# Designing a minibinder against a Bacillus class IV aminotransferase

The target is a class IV aminotransferase from Bacillus, or possibly one domain of it.

Target sequence: TVPAEKEGVILQVRRNTPEGPFRLKSHHFLNNLYGKRELGHDAAKEGIFLTEGGAVAEGIVSNIFWRKDGCVYTPSLDTGILDGVTRRYVIERLADMGIEVIQGVYPLEELLFADEAWMTNSVQEIVPFRRIGSTEFPGKDGNLSKRLQEAYTNDRKAAKDYI

Its site combines helical residues, including F29, L33, K36, R37, V85, R88 and Y89, with loop residues such as H41, V61 and N121 to V123. The binder has 67 residues, forming two helices joined by a loop, and begins without a reliably predicted placement on the target.

Starting binder: GMDEVLADALELLETMMANTIADLESARVPRGSRDWRRREAYLAQLRRWYREIARLHEEVRRRAGLN

Co-folded model of the target and the binder:
């Protein structure tokens, strides 16, 4: 079962995505494996990679979003992250709600100072963080992540009738 | 140990395959079309492979006493 909320663990192992046209999916698998070994087997945890330069990148199997003062942020593709299907869904859905997702290169403290944070992937959908490192977050009580998951669930139900 | 590394790798592969399957399931293709039938056949194969990986992962953990 999917946990209702996650603990984010900042990994010492860095995201190691080659720049330019030589980016390979197999490169990410080995990098992810080293991250997974650092993280361990707790289903309630997700490991969070930083870039070599210390910017927030992505989870081992997820993309990362956060909200601060009415704005939503996610690392840009220039950080070498996967452009996940659920990541794109969240960006589009927030735009429909009148909220632009600002994509950029952000130091770790920007994530840690956020009001709300969540991860995304296609299996677990939208899952809020209760804690990242030693920083506490609203978890399942986070308003925006809850609204996003409700919208995702409704969209999935509608699509099921026609797929 | 080596069994722990193997279990970690299989778990990761299992998770990445599950996400790939979910991604393909979310694609909107007209129901009943040739493209839809082709995707369903591919998904069926991926689901079989996924089940085999999941079974192997469980067996490795059981053998190694990791459960």
């Amino acid at each position: 079962t999917v946990p209702a909320e996650k603990e984010g663990v900042i990994l010492q192992v860095r995201r190691n995505t080659p720049e330019g046209p030589f980016r390979l999916k197999s490169h990410h698998f080995l990098n992810n494996l080293y991250g997974k070994r650092e993280l361990g087997h707790d289903a309630a945890k997700e490991g969070i990679f930083l870039t070599e330069g210390g910017a927030v990148a992505e989870g081992i199997v997820s993309n990362i979003f956060w909200r601060k003062d009415g704005c939503v942020y996610t690392p840009s593709l220039d950080t070498g992250i996967l452009d996940g299907v659920t990541r794109r869904y969240v960006i589009e859905r927030l735009a429909d709600m009148g909220i632009e997702v600002i994509q950029g290169v952000y130091p770790l403290e920007e994530l840690l100072f956020a009001d709300e944070a969540w991860m995304t992937n296609s299996v677990q959908e939208i899952v809020p963080f209760r804690r990242i490192g030693s920083t506490e977050f609203p978890g399942k009580d986070g308003n925006l992540s809850k609204r996003l998951q409700e919208a995702y669930t409704n969209d999935r139900k509608a699509a099921k009738d026609y797929i | 140990g080596m069994d722990e590394v193997l279990a970690d790798a299989l778990e990761l592969l299992e998770t990445m395959m599950a996400n790939t399957i979910a991604d393909l399931e979310s694609a909107r293709v007209p129901r009943g079309s040739r493209d839809w039938r082709r995707r369903e056949a591919y998904l069926a194969q991926l689901r079989r492979w996924y089940r085999e990986i999941a079974r192997l992962h469980e067996e490795v953990r059981r053998r190694a006493g990791l459960n």

Every structure and binding effect described here is computed, not measured. Each step mutates the working design, the best so far, and is compared with it.

## Positions along the binder's helices

Step 1 makes D8E/A18G in helix 1, where neither residue has a known partner. Predicted affinity is lower, and the pair is dropped. The binder's placement remains uncertain, though glycine's flexibility may weaken the helix.

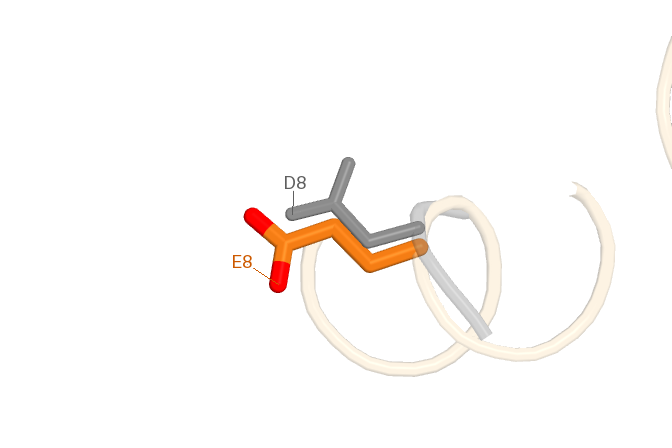
D8E, with the old binder laid onto the new pose (old side chain gray, new orange); target residues, blue in close-ups, are too distant to appear. Dashes in these pictures mark polar contacts in a single prediction; the text goes by what most predictions agree on, which may be fewer bonds.

Step 2 tries D8Y/N19T, again without dependable contacts to start from. This ranks worse and is discarded. Neither the aromatic ring nor the shorter, branched threonine settles the pose, so contacts offer no explanation.

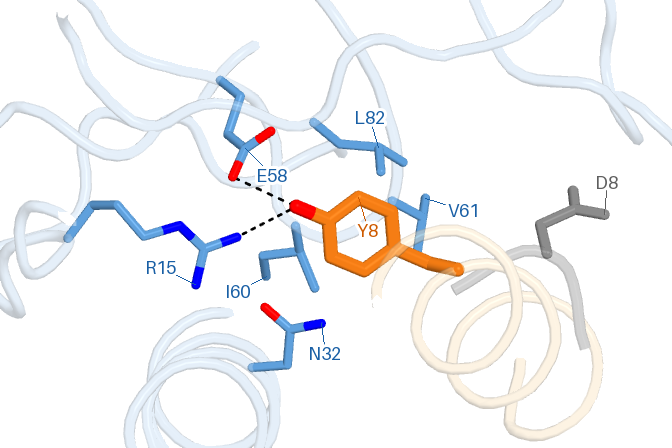
D8Y, with the old binder overlaid on the new pose, near target R15, N32, E58, I60, V61 and L82.

Step 3, A9R/R61K, adds a positive charge to helix 1 and swaps basic residues in helix 2, both at positions without established partners. The calculation disfavors it. Docking stays unresolved, and the starting design is retained.

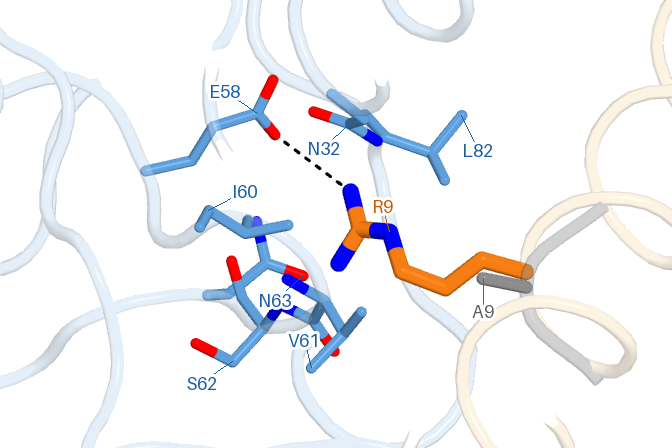
A9R, with the old binder overlaid on the new pose, near target N32, E58, I60, V61 and L82.

Step 4, V5Q/A22W, puts an amide and a large ring into helix 1 in place of two small residues with no assigned contacts. Predicted affinity decreases. The added bulk yields no trustworthy interface, and both mutations are dropped.

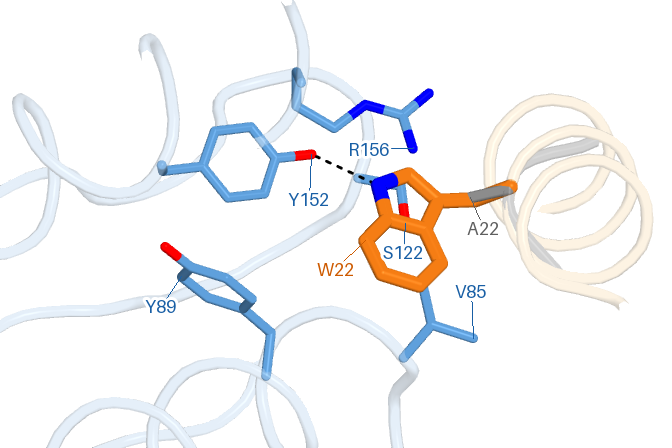
A22W, with the old binder overlaid on the new pose, near target V85, Y89, S122, Y152 and R156.

Step 5, A9E/A18I, replaces two helix 1 alanines whose partners are unknown. It ranks worse and is set aside. Both charges have now been tried at position 9, but paired mutations and uncertain poses prevent a verdict on either.

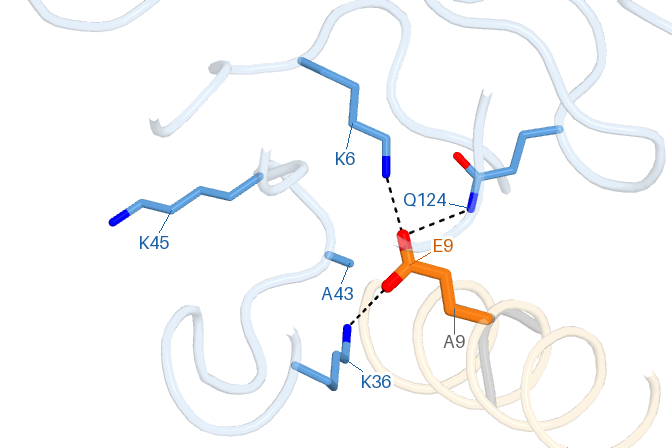
A9E, with the old binder overlaid on the new pose, near target K6, K36, A43, K45 and Q124.

Step 6, A9T/A22L, modestly enlarges two alanines in the same unplaced helix. Predicted affinity is essentially unchanged. No clear binding mode emerges, and the starting design stays.

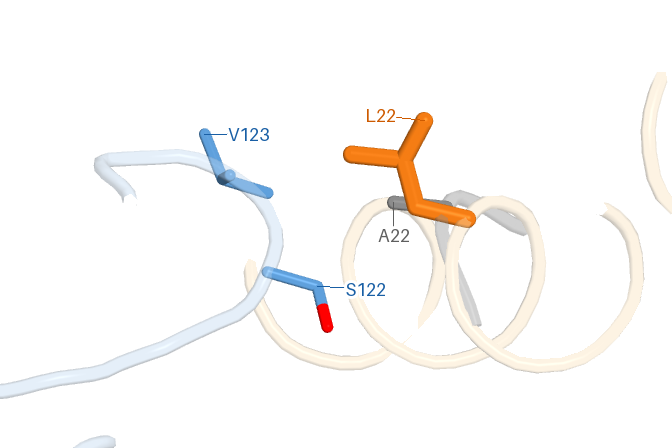
A22L beside target S122 and V123.

Step 7, T20R/Q45L, changes one polar residue in each helix, neither with defined contacts. The calculation favors it, and it becomes the working design. The binder now has a credible placement, yet neither R20 nor L45 consistently touches the target. The benefit may be indirect, since both suit helices better than threonine does.

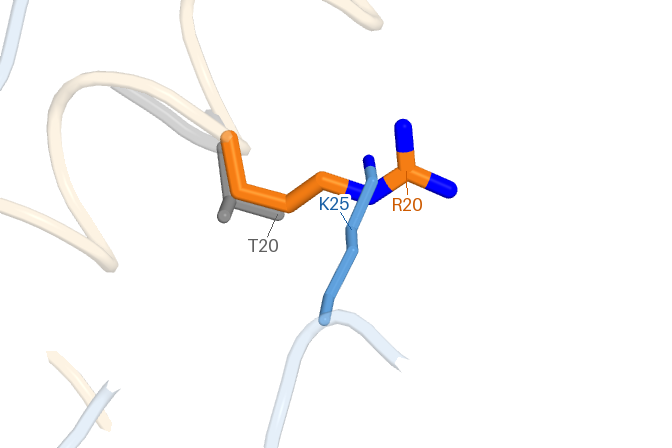
T20R beside target K25.

## The R37 and H41 edge, and helix 2

Step 8 makes V5A/D8E in helix 1. Binder V5 rests against target R37, while D8 forms a salt bridge with R37 and a hydrogen bond to H41. Predicted affinity is lower, so the pair is rejected. A5 no longer reaches R37, and the longer E8 keeps the salt bridge but loses the hydrogen bond. These losses may outweigh new contacts from binder E11 to target K36 and binder A22 to target V123.

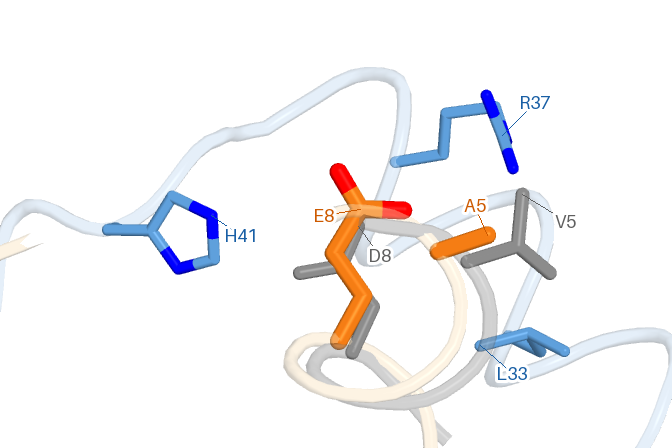
D8E and V5A with target L33, R37 and H41.

Step 9, D35E/E52I, alters two helix 2 residues that lack lasting target contacts. Predicted affinity increases, and both mutations are carried forward. Neither new side chain engages the target, but the E11–K36 and A22–V123 contacts appear. Those also appeared in step 8, so they are an incomplete explanation at best.

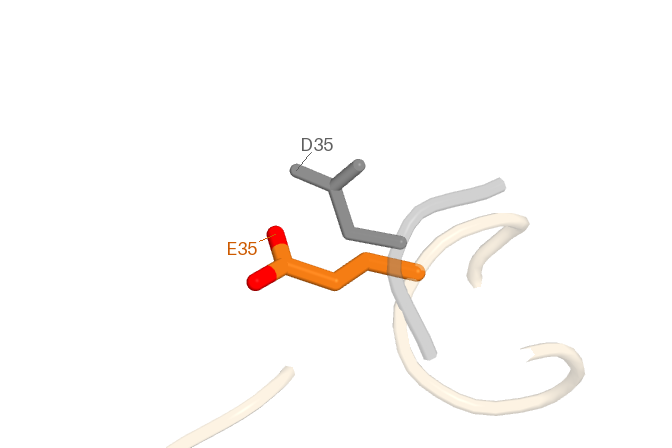
D35E, with no target residue near enough to draw.

## The binder's loop and its flanks

Step 10, R28Y/R31W, exchanges two loop arginines for aromatics. Binder R28 only grazes target A159, and R31 brushes I163. The ranking holds about level, and the arginines stay. Neither ring finds a lasting partner, which suggests that these marginal contacts contribute little in this pose.

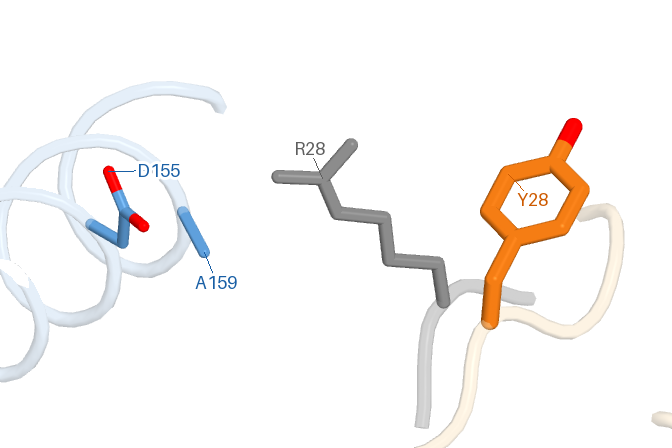
R28Y with target D155 and A159.

Step 11 makes A27G in the loop and W36Y in helix 2, both at positions without persistent target contacts. Predicted affinity is much higher, and this becomes the working design. The new residues remain off the interface, but the binder shifts. Its L12 gains contact with target K36, and its R28 meets V85 and makes a backbone hydrogen bond with R88. Binder A9 and M16 lose their packing against F29, as A22 does against V123. Glycine may let the loop adopt a better-fitting shape, although its effect cannot be separated from that of W36Y.

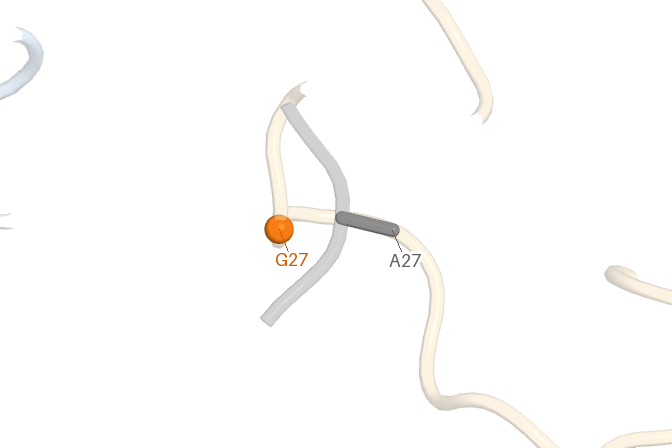
A27G, with no target residue near enough to draw.

Step 12 is V29Y/L45A. In the loop, binder V29 lies against target V85, whereas L45 in helix 2 has no regular target partner. The variant ranks worse and is dropped. Y29 keeps V85 and adds packing and a hydrogen bond with R88, but neighboring R28 loses its backbone bond with R88 and its contact with Y152. The ring may displace its neighbor, or the smaller A45 may support the fold less well.

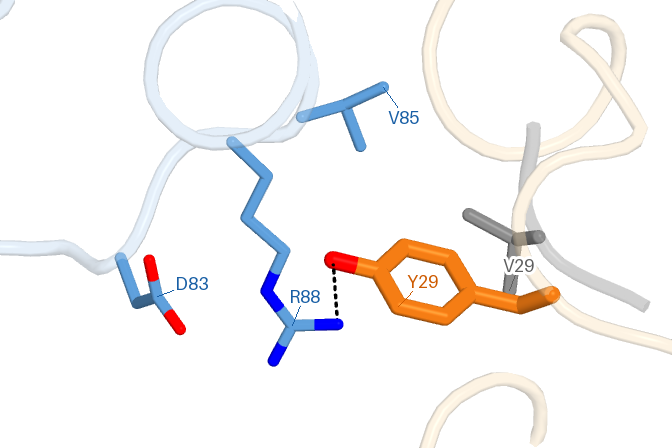
V29Y with target D83, V85 and R88.

## The helical faces, from target R37 to V123

Step 13, D8E/E11D, lengthens one helix 1 acid and shortens another. Binder D8 pairs with target R37 and E11 with K36, and both hydrogen-bond to H41. Predicted affinity changes little, and the working design stands. E8 retains its salt bridge and lies against H41 without the hydrogen bond, while D11 loses its contacts. Packing by binder V5, L12 and I53 also slips. This edge evidently tolerates some loss, which cautions against blaming step 8 on the H41 bond alone.

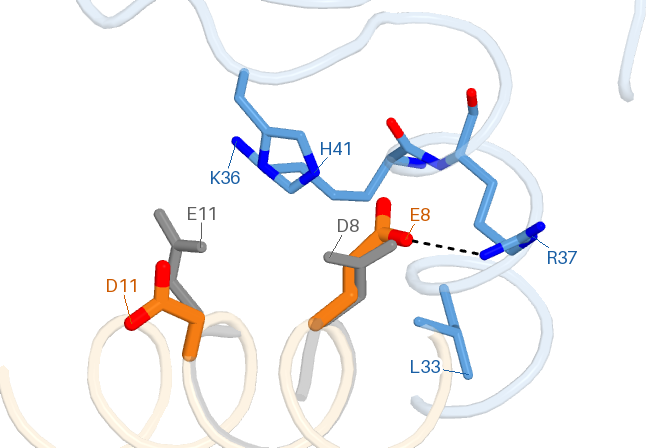
D8E and E11D with target L33, K36, R37 and H41.

Step 14, D8P/Y42R, replaces that same aspartate, the partner of R37 and H41, along with a helix 2 tyrosine that leans on target K25. The calculation strongly disfavors it, and it is discarded. Both new residues lose the target, the binder moves, and the V5–R37 and E11–K36 contacts disappear. Proline probably distorts helix 1 while removing its charge pair with R37, and arginine may be repelled by K25.

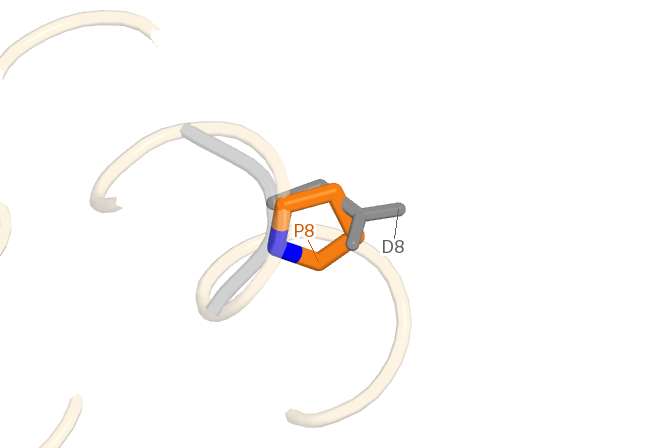
D8P, with the old binder overlaid on the new pose and no target residue near enough to draw.

Step 15 makes L13Y/W49T. Binder L13 in helix 1 and W49 in helix 2 both press against target F29, and W49 also touches S26. Predicted affinity decreases sharply, so neither is kept. Y13 still meets F29, but T49 loses both partners. The pose shifts, giving binder M16, A22 and R28 new contacts while V5–R37, L12–K36 and R28–V85 vanish. Threonine is probably too small to replace tryptophan's broad surface, though Y13 may share the blame.

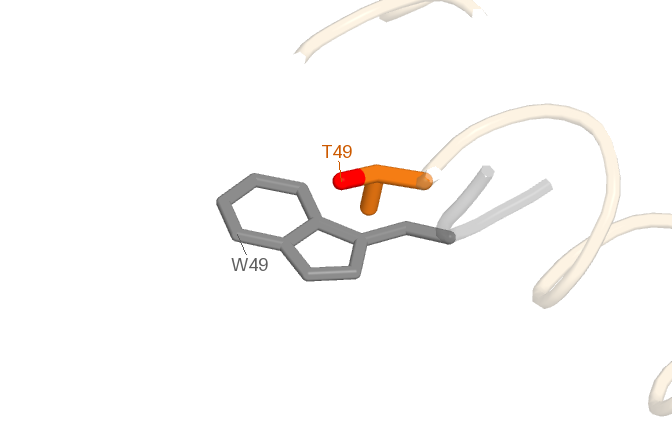
W49T, with the old binder overlaid on the new pose and no target residue near enough to draw.

Step 16, M16K/A22R, introduces two positive charges into helix 1. Binder M16 lightly touches target F29, N32 and V61, and A22 sits against S122. This ranks far worse and is rejected. K16 only skims N32, while R22 reaches both S122 and V123. Elsewhere, L12–K36, V29–V85 and the R28–R88 backbone bond are lost. Long, charged side chains may fit poorly along this close-set, uncharged stretch.

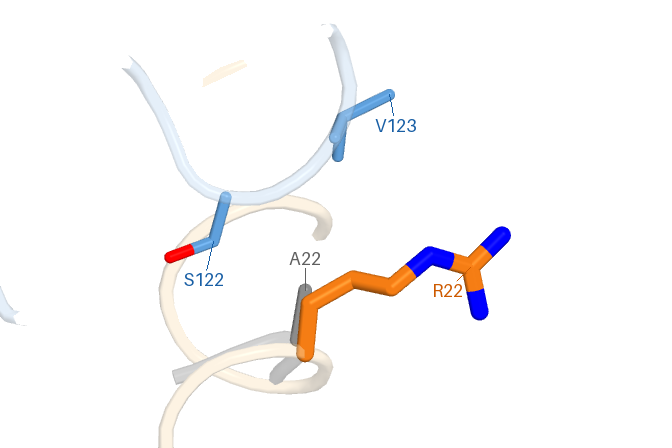
A22R with target S122 and V123.

Step 17 makes L13Y/N19S in helix 1. Binder L13 contacts target F29, while N19 nestles against N121 and V123 and hydrogen-bonds to the backbone of S122 and V123. Predicted affinity is far lower, and the pair is abandoned. The binder can no longer be placed reliably. Serine may be too short to reproduce the amide's bonds, but L13Y also features in step 15 and could contribute to both declines.

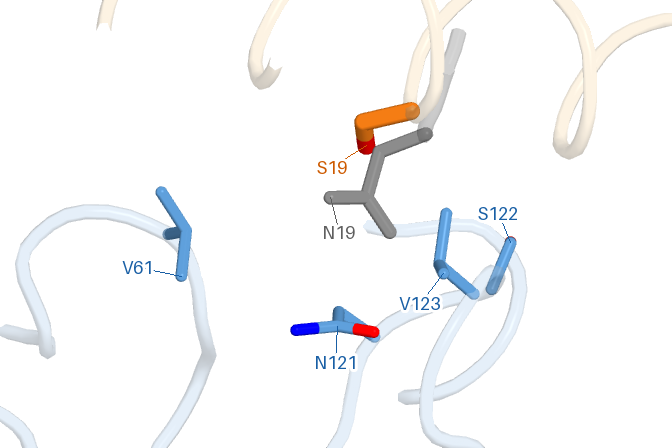
N19S with target V61, N121, S122 and V123.

## The patch around target V85 and Y89

Step 18 is T15S/R28L. In helix 1, binder T15 contacts target V61. In the loop, R28 lies across V85, Y89 and Y152 and makes the backbone bond with R88. Predicted affinity decreases steeply, and the working design is retained. S15, lacking a methyl group, scarcely reaches V61. L28 keeps both tyrosines but loses V85 and the backbone bond. Binder M16 and A22 gain contacts, but L12–K36, V29–V85 and a salt bridge from binder E35 to R88 go. Shorter, branched leucine may seat the loop poorly, with T15S possibly adding to the cost.

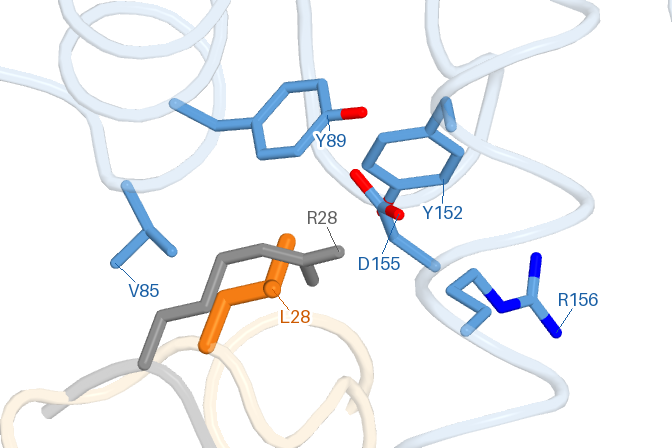
R28L with target V85, Y89, Y152, D155 and R156.

Step 19, R28M/E40Q, replaces the same arginine on V85, Y89 and Y152, plus a helix 2 glutamate without a regular target partner. The ranking is about the same, so the pair is not adopted. M28 preserves all three contacts and the backbone bond with R88, while Q40 stays off the interface. Binder M16 gains target F29, and W49 gains K25. Position 28 therefore seems to need a long, flexible side chain more than a positive charge.

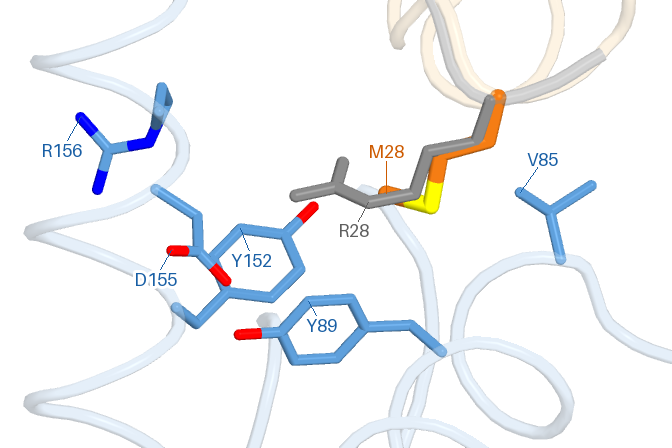
R28M with target V85, Y89, Y152, D155 and R156.

## What this target wants

The best design comes from step 11 and carries T20R/A27G/D35E/W36Y/Q45L/E52I. It ranks far better than the start, and its interface is predicted with confidence.

Final binder: GMDEVLADALELLETMMANRIADLESGRVPRGSREYRRREAYLALLRRWYRIIARLHEEVRRRAGLN

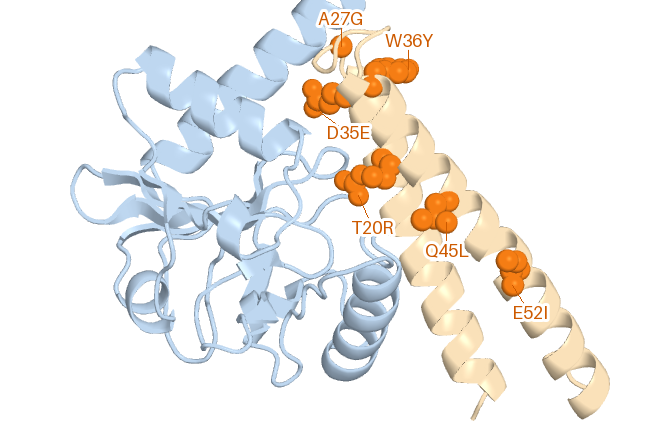
The final complex, with the target pale blue, the binder pale orange and side chains that differ from the start as orange spheres.

Of the six mutated residues, only E35 contacts the target in this model. The predictions thus favor changes that appear to help position the existing binding face. Because mutations came in pairs, individual preferences remain inferences.

They favor hydrophobic cover for target F29 from binder L12, L13, W49 and I53, with A9 against L33 and Y42 against K25. Along helix 1, they favor T15 against target V61, the N19 amide bonding to the backbone of S122 and V123, and a small A22 beside S122, to which binder D23 hydrogen-bonds.

Around target V85, Y89 and Y152, the calculation favors long, unbranched arginine or methionine at binder position 28, with its backbone bond to R88 intact. A compact V29 and binder R39 also cover V85, while E35 pairs with R88. At the other edge, V5 and an acid at position 8 suit target R37, while the E11–K36 salt bridge appears more dispensable.

The predictions argue against proline at binder position 8, positive charges at 16, 22 or 42, tyrosine at 13 or 29, leucine at 28, and shrinking T15, N19 or W49. They also disfavor gaining one local contact at the expense of the surrounding interface.